Editing a nanobody against a RidA family protein

The target is a RidA family protein from Sphingomonadaceae, with this sequence: MASKPPLSPVRFAGSTAYISGQLPRGGDGKIITGDMRDQTRQALANLEAILKSEGLELADVVKVTAWITDADAMAEFNSVYREYFAEPYPTRSTIVSALVVPDALVEVEAVAYRNSK

The starting binder is a nanobody, numbered sequentially along its chain: QVQLQESGGGLVQPGGSLRLSCAASGSISSMDSMGWYRQPPGKQREWVATIYRRGKTLYADSVKGRFAISRDNAKNTVYLQMNDLKPEDTAVYYCNAFRDSDDSWGQGTQVTVSS

Modelled complex:
């Protein structure tokens, strides 16, 4: 395949983790076939996998930025989002925008904080 | 929750057409979305098409250009027009209605595309 894109999946500044935007890519690396609910689930599962690889969990996320391609799908996005996040929720911005990768309906970016124990 | 009943499935030759109907027990105008899914033999259920409250439609790439989802709010019915059918379209087709965090599903209707 082509060379890796010039980005890190995750990068720490002190205890703060900045996680690259997650697309709804399946195990084959392609955008999964699905509507907003299917794709949000995949994107958030991908986010959770990166967090776990760094010893973090969804509860450590303090900020989410989400891009969705269609405002009409906001209820579907929120429905799945509620399955992954619980109170206290991260702060969040949700923006309607085209995405660079074809067929993607959603992209989710997160900032997490590693609590010292 | 709304109750959903699909109809219009059957046996059809490749290249043929079918129209599926999904009758709802209550108003569909208040749903955030309505959609069609299908389960091919031996495979997991897969998304086919969605229609949103304001009428925008979305399709899986495998059916784009061949299938059309529509609805009639006065009849509380959602349709799936299926044209140029192929053997890989063989599946049980399920209607879905979504509002807030609640899904409603029909029982399914069989579509078989065979020569």
């Amino acid at each position: 395949m082509a060379s890796k894109p010039p980005l890190s999946p995750v990068r720490f500044a002190g205890s703060t983790a900045y996680i690259s935007g997650q697309l709804p890519r399946g195990g084959d690396g392609k955008i999964i076939t699905g509507d907003m609910r299917d794709q949000t689930r995949q994107a958030l599962a991908n986010l959770e996998a990166i967090l776990k690889s760094e010893g973090l969990e969804l509860a450590d996320v303090v900020k989410v930025t989400a891009w969705i391609t269609d405002a009409d799908a906001m209820a579907e996005f929120n429905s799945v989002y509620r399955e992954y996040f619980a109170e206290p929720y991260p702060t969040r911005s949700t923006i309607v925008s085209a995405l660079v990768v074809p067929d993607a309906l959603v992209e989710v970016e997160a900032v997490a904080y590693r609590n010292s124990k | 929750q709304v109750q959903l009943q699909e109809s219009g499935g059957g046996l059809v030759q490749p290249g043929g057409s079918l129209r599926l109907s999904c009758a709802a027990s209550g108003s569909i105008s208040s749903m955030d979305s309505m959609g069609w899914y299908r389960q091919p033999p031996g495979k997991q259920r897969e998304w086919v098409a969605t229609i949103y409250r304001r009428g925008k439609t979305l399709y899986a790439d495998s059916v784009k250009g061949r299938f059309a989802i529509s609805r009639d709010n006065a009849k509380n019915t959602v349709y799936l027009q299926m044209n140029d059918l192929k053997p890989e379209d063989t599946a049980v087709y399920y209607c879905n209605a979504f509002r807030d965090s609640d899904d409603s599903w029909g029982q399914g209707t069989q579509v078989t595309v065979s020569s």

Every structure and binding outcome here is a computed prediction, and nothing has been measured.

Trial 1. Is the binder edit S33I+D100S predicted to enhance affinity, reduce it or be neutral, compared with the starting design, which is the first parent?

Result: Strongly affinity-reducing, by prediction. In the parent, S33 in CDR1 hydrogen-bonds to target E76, while D100 in CDR3 only grazes target A75 and S79. The variant has no reliable docked structure. Isoleucine lacks serine's hydroxyl, which makes position 33 a plausible cause, but the edits are not separated.

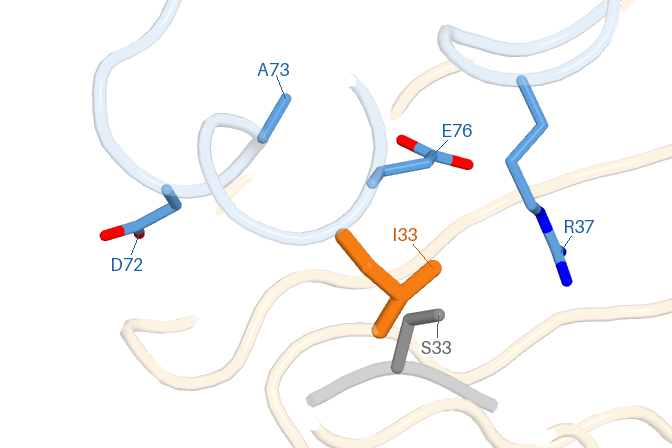
S33I near target R37, D72, A73 and E76, with the old side chain gray, the new one orange and target residues blue. Dashes in these pictures mark polar contacts in a single prediction; the text counts only contacts that most of the models share.

Trial 2. After T50Y+N96D, is the binder expected to bind more or less avidly?

Result: Far less avidly, it seems. The parent's T50 in CDR2 hydrogen-bonds to target D35, and its N96 in CDR3 to target R37. The variant cannot be placed with confidence. Aspartate might seem a good partner for arginine, and tyrosine may be too large for threonine's place, but neither idea is tested alone.

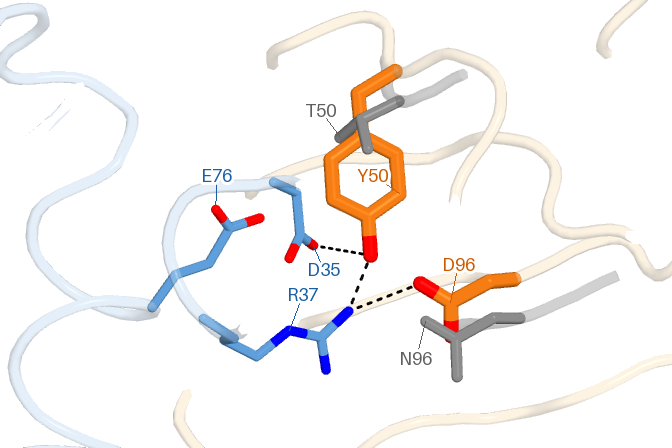
T50Y+N96D with target D35, R37 and E76.

Trial 3. What is the expected binding outcome of Y52R+K56R relative to the parent?

Result: Likely improved. In CDR2, Y52 lies against target D72, A73 and E76. R52 keeps the packing on D72 and A73 and adds salt bridges to target D35, D70 and E76. R56 packs and pairs with target D70 as lysine does. The binder's T50 also gains packing on target D35, and its R54 on target D72. Arginine's long, positive side chain plausibly suits this acidic patch, though the gain belongs to the pair of edits. Both carry forward in the new parent.

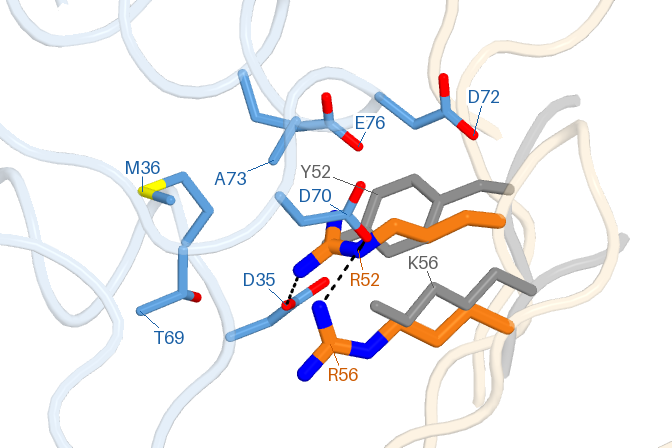
Y52R+K56R among target D35, D70, D72, A73 and E76.

Trial 4. What does R52Y+R54K do to predicted affinity for the target?

Result: Lowers it. Tyrosine at 52 packs on target D72, A73 and E76 but forfeits arginine's salt bridges. K54, also in CDR2, still rests on target D72 without R54's salt bridge to it. Elsewhere, binder L58 gains contact with target L105, and binder F98 loses target A75. Weaker charge pairing is a reasonable explanation, and the parent stays.

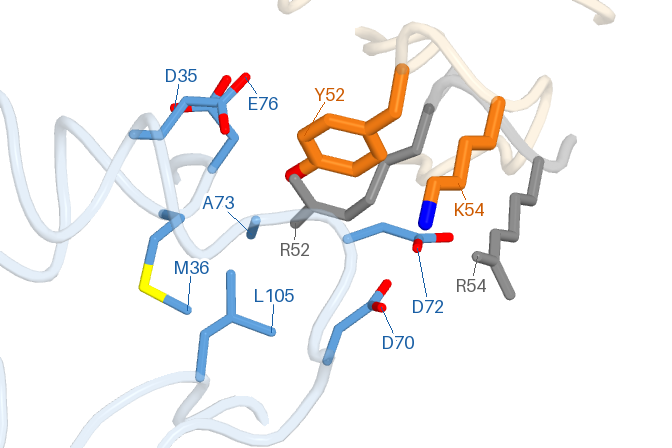
R52Y+R54K near target D35, D70, D72, A73, E76 and L105.

Trial 5. With D32G+F98Y, would the modelled binder hold the target more firmly?

Result: No, much less firmly. D32 in CDR1 rests on target A75, whereas glycine makes no lasting contact. F98 in CDR3 lies across target R37 and the helical residues A75, E76 and S79, and tyrosine keeps all but S79. Binder R52 also loses its packing on target A73 and its salt bridge to E76. Either edit, or both, may loosen the fit along this helix.

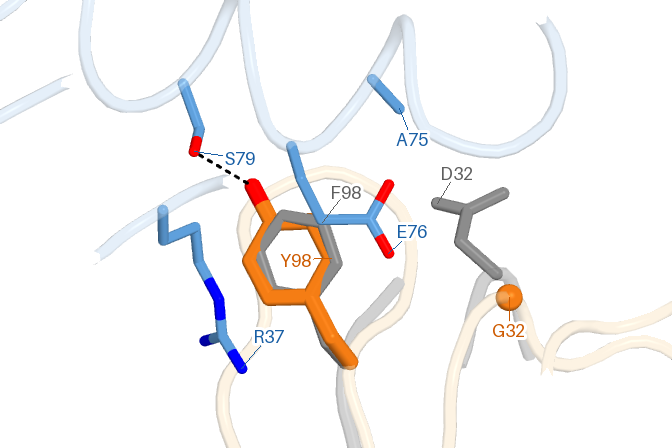
D32G+F98Y beside target R37, A75, E76 and S79.

Trial 6. Would you class S33N as enhancing, reducing or neutral for predicted affinity?

Result: Sharply affinity-reducing. Asparagine hydrogen-bonds to target E76 just as serine does, so the contacts do not explain the drop. Together with the loss in the trial containing S33I, this suggests that the position needs a small side chain as well as a hydrogen bond.

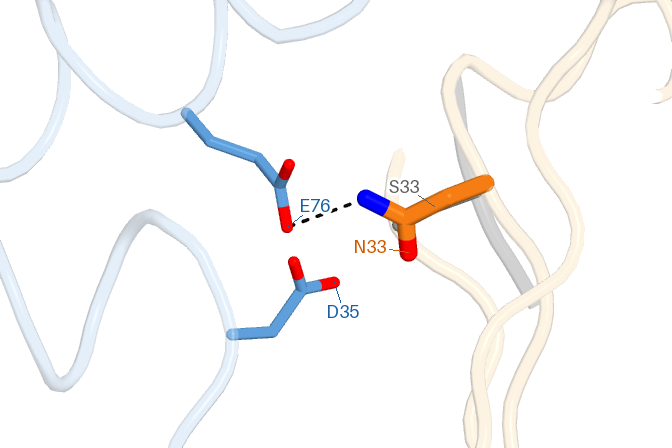
S33N with target D35 and E76.

Trial 7. Does the model have the binder binding more or less avidly after D32E+R54G?

Result: Less avidly, it seems. E32 keeps the packing on target A75. G54, however, hardly reaches target D72, where arginine supplies both packing and a salt bridge. Removing a positive side chain beside an aspartate is the more visible loss, although a cost from D32E cannot be excluded.

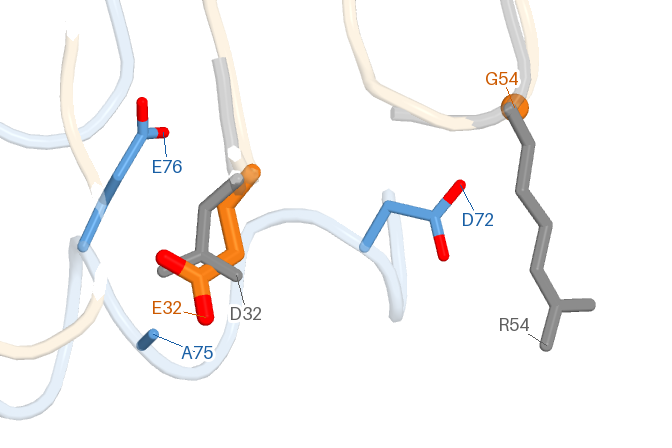
D32E+R54G near target D72, A75 and E76.

Trial 8. Relative to the parent, what binding outcome is expected from R54K+F98M?

Result: Likely impaired. K54 keeps the packing on target D72 and drops the salt bridge. M98 touches target R37, A75 and E76 but misses S79. A flexible methionine may cover this surface less well than a flat aromatic ring, though this trial alone cannot divide the cost.

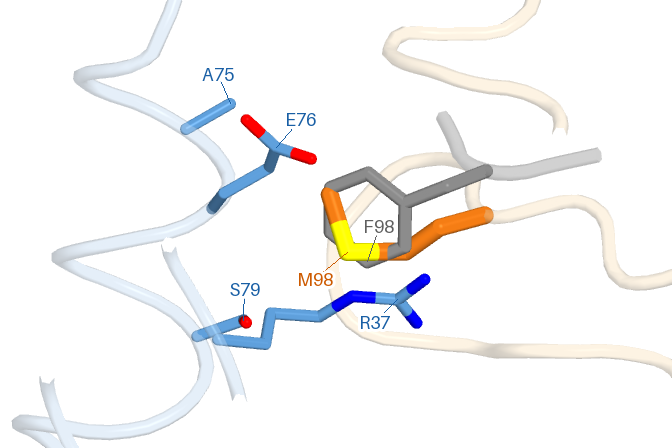
F98M against target R37, A75, E76 and S79.

Trial 9. What does R54K on its own do to computed affinity?

Result: Leaves it about unchanged. Lysine again packs on target D72 without the salt bridge, so that particular bond appears dispensable. This points to R52Y in trial 4 and F98M in trial 8 as the likelier sources of those losses. The parent keeps R54.

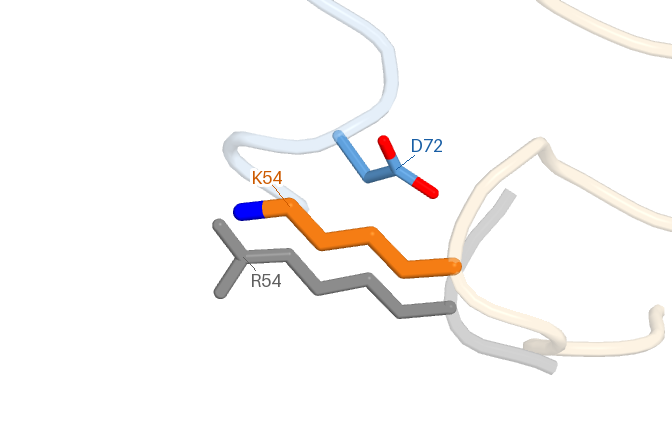
R54K next to target D72.

Trial 10. Given R54I, would the binder be predicted to grip the target more firmly?

Result: No, less firmly. Isoleucine also packs on target D72 with no salt bridge. Binder R52 and R56 now pair with D72, R52 gives up target E76, and binder S101 gains a hydrogen bond to target R82, yet these additions do not compensate. Since lysine is tolerated while isoleucine and the glycine-containing variant fare worse, position 54 seems to favor a long, positive side chain.

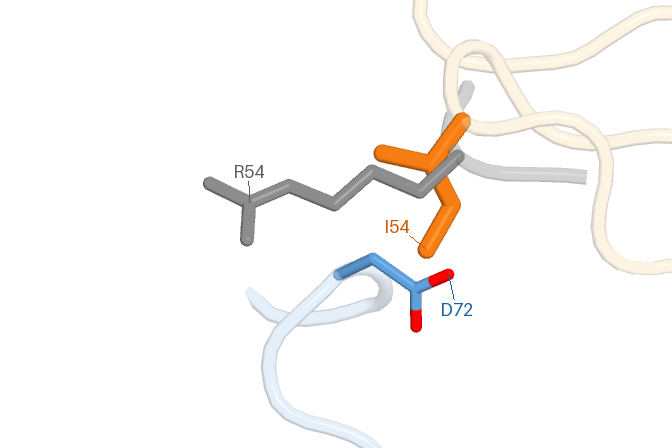
R54I next to target D72.

Trial 11. In terms of predicted affinity, is D100T+D103T enhancing, reducing or neutral?

Result: Roughly affinity-neutral. T100 brushes target A75 and S79 as lightly as aspartate does. At binder position 103, also in CDR3, a salt bridge to target R37 becomes a hydrogen bond. A neutral polar partner for R37 appears adequate here, at least in this combination. Neither edit is kept.

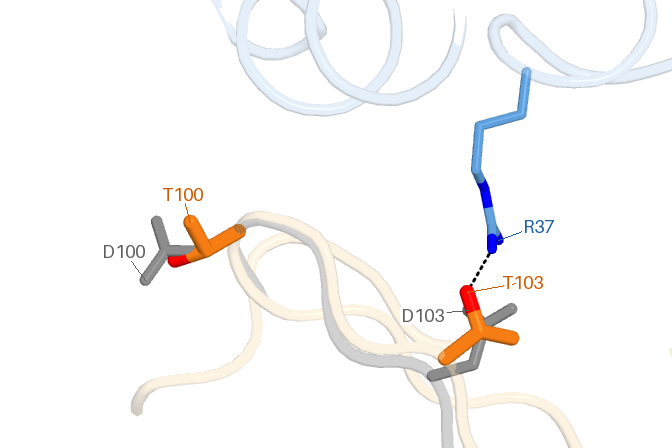
D100T+D103T with target R37.

Trial 12. After T50Y+L58K, is modelled binding more or less avid?

Result: Much less avid, it seems. The parent's T50 both packs against and hydrogen-bonds to target D35, which L58 in CDR2 only skims. No dependable complex emerges for the variant. T50Y is shared with trial 2, which ends the same way, so crowding by tyrosine is a fair suspicion, although it always comes with another edit.

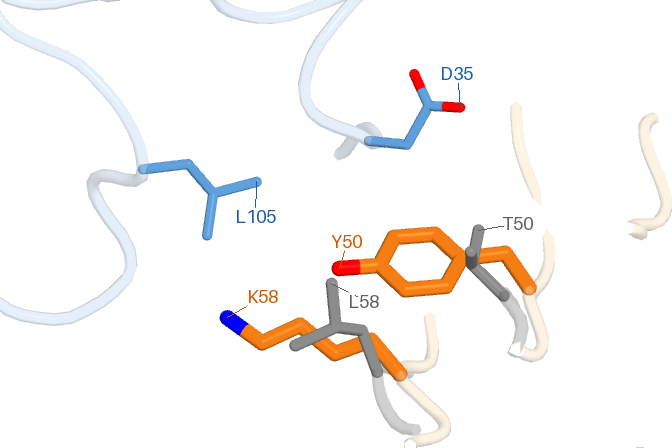
T50Y+L58K near target D35 and L105.

Trial 13. How is R52F+F98L expected to bind compared with the parent?

Result: Likely greatly impaired. F52 retains packing on target D72 and A73 but cannot form salt bridges with D35, D70 or E76. L98 keeps target A75 and E76 while losing R37 and S79. The binder's framework residue Y37 shifts its hydrogen bond from target D38 to D35, its W47 loses target T33, and its T50 loses the hydrogen bond to D35, while its S101 gains packing on target R82. Losing both charge pairing and ring coverage may unsettle the wider interface.

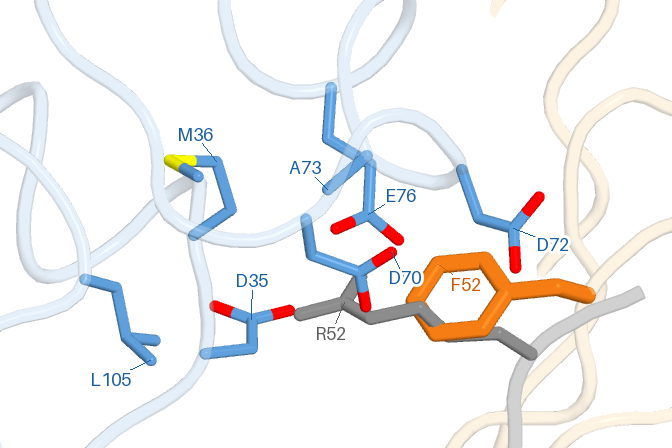
R52F among target D35, D70, D72, A73 and E76.

Trial 14. What effect does R56D have on predicted affinity?

Result: Lowers it steeply. R56 packs on target D70 and forms a salt bridge with it, whereas the aspartate variant has no trustworthy binding pose. Reversing the charge probably turns attraction into repulsion at this acidic loop. That reading also fits the starting lysine, which pairs with D70 too.

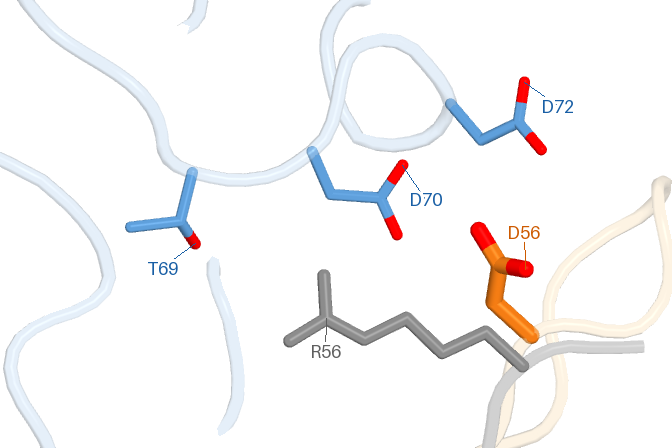
R56D near target T69, D70 and D72.

Trial 15. If the binder carried R52V+F98L, would its predicted hold be firmer?

Result: No, far weaker. The variant yields no convincing complex, so its contacts are unknown. Valine is short and uncharged and cannot reproduce R52's salt bridges to target D35, D70 and E76, while leucine removes the ring that spans target R37, A75, E76 and S79. As in trial 13, the two effects are entangled.

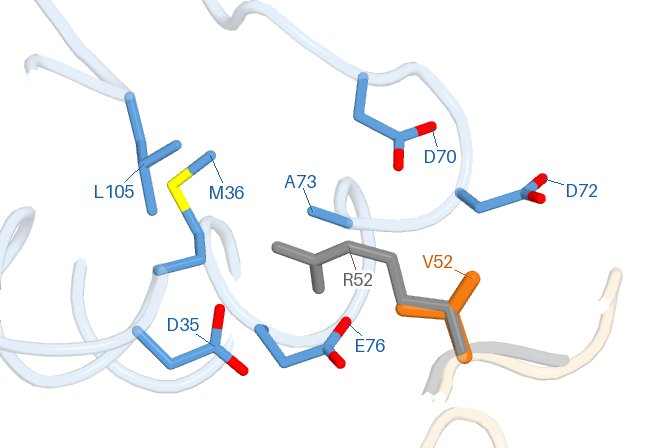
R52V, with the variant laid onto the earlier design's pose, near target D35, D70, D72, A73 and E76.

Trial 16. How would you categorise the predicted effect of M31F on affinity: enhancing, reducing or neutral?

Result: Affinity-enhancing. Neither methionine nor phenylalanine at this CDR1 position makes a persistent contact with the target, so the contacts offer no explanation. The ring might steady the loop that carries binder residues 32 and 33, but that is conjecture. M31F joins the parent.

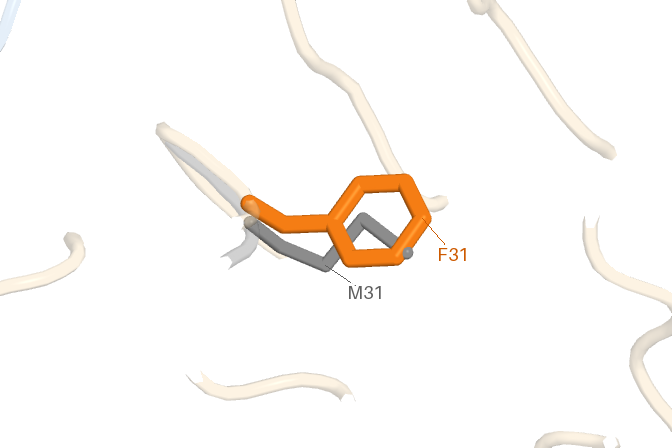
M31F, with no target residue close enough to be drawn.

Trial 17. Should we expect more or less avid binding after D32N+D100E?

Result: More avid, it seems. N32 packs on target A75 as aspartate does. In the current parent D100 has a salt bridge with target R82, which E100 loses, only glancing off target A75. Binder R54 gains a backbone hydrogen bond to target D72, while binder R56 loses its packing on target D70. Removing a negative charge near an acidic surface could help, but the contacts give no clear account and neither edit is isolated. Both pass into the new parent.

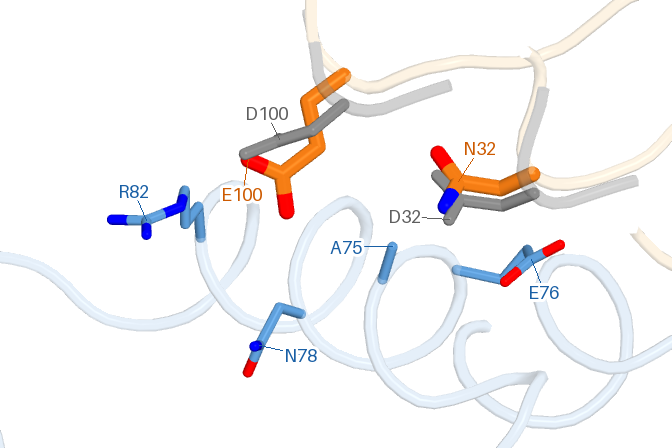
D32N+D100E near target A75, E76, N78 and R82.

Trial 18. What binding outcome is expected for F98Y relative to this parent?

Result: Likely impaired. Tyrosine keeps the packing on target R37, E76 and S79 and adds a hydrogen bond to S79, but it loses target A75. The hydroxyl may nudge the ring out of its best position. Every replacement tried at 98 that docks gives up some part of phenylalanine's footprint, and here a new hydrogen bond does not make up for it.

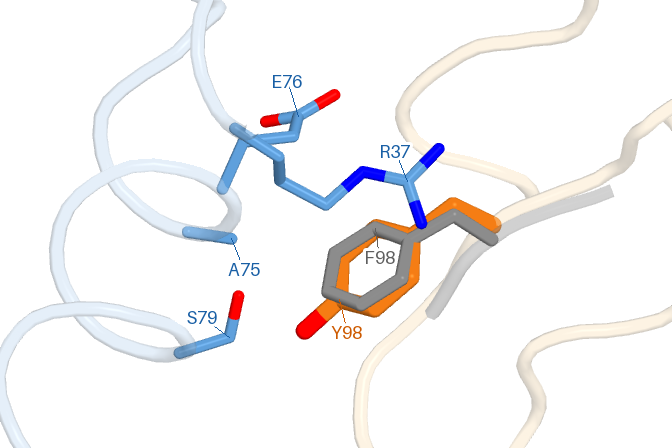
F98Y against target R37, A75, E76 and S79.

Trial 19. What happens to computed affinity with N32R+S33P?

Result: It falls a long way. R32 makes only faint contact with target A75 and E76, where asparagine packs on A75. P33 touches target E76 but cannot donate serine's hydrogen bond, and binder R52 loses its packing on target D72. Proline may also distort CDR1. The costs are not separable, but adding an arginine is evidently no guarantee of a gain.

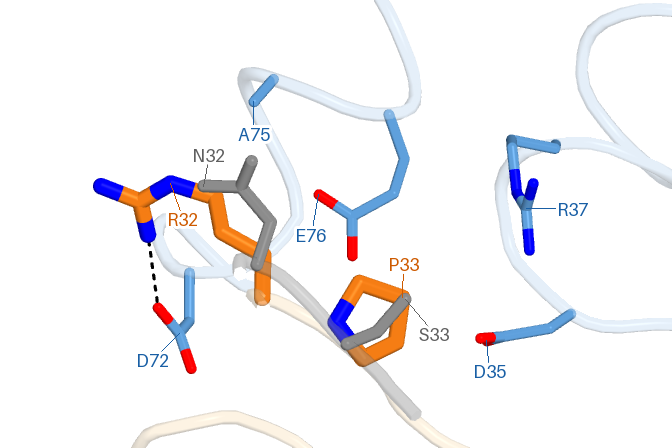
N32R+S33P near target D35, R37, D72, A75 and E76.

The best design overall comes from trial 17 and carries M31F+D32N+Y52R+K56R+D100E. It has a confidently modelled interface and is predicted to bind far better than the start.

Its sequence is: QVQLQESGGGLVQPGGSLRLSCAASGSISSFNSMGWYRQPPGKQREWVATIRRRGRTLYADSVKGRFAISRDNAKNTVYLQMNDLKPEDTAVYYCNAFRESDDSWGQGTQVTVSS

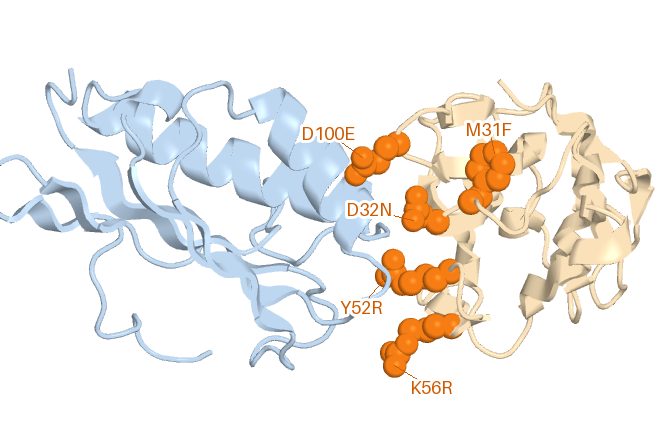
The whole final complex, with the target pale blue, the binder pale orange and side chains that differ from the start as orange spheres.

Against this target, the predictions favor a positively charged CDR2 facing the acidic loops. In the final model, binder R52 pairs with target D35 and D70, R53 with target D72, and R56 with target D70. Position 54 lies against target D72 and accepts arginine or lysine. Variants with an uncharged residue at 52 or 54, or an acid at 56, all fare worse.

Along the target helix bearing A75, E76 and S79, the predictions favor exact fit: phenylalanine at binder 98, a small serine at 33 bonding to E76, and a modest polar residue such as asparagine at 32. They also favor keeping binder T50 against target D35 and a polar partner for target R37, supplied by binder N96 and D103. Framework Y37 meets target D38, and W47 covers target T33, G34 and D35, though neither is tested by an edit. Phenylalanine at 31 is favored without any steady contact, and position 100 appears tolerant. The changes to avoid are added bulk at 33 or 50, substitutes for the ring at 98, and loss of positive charge from CDR2.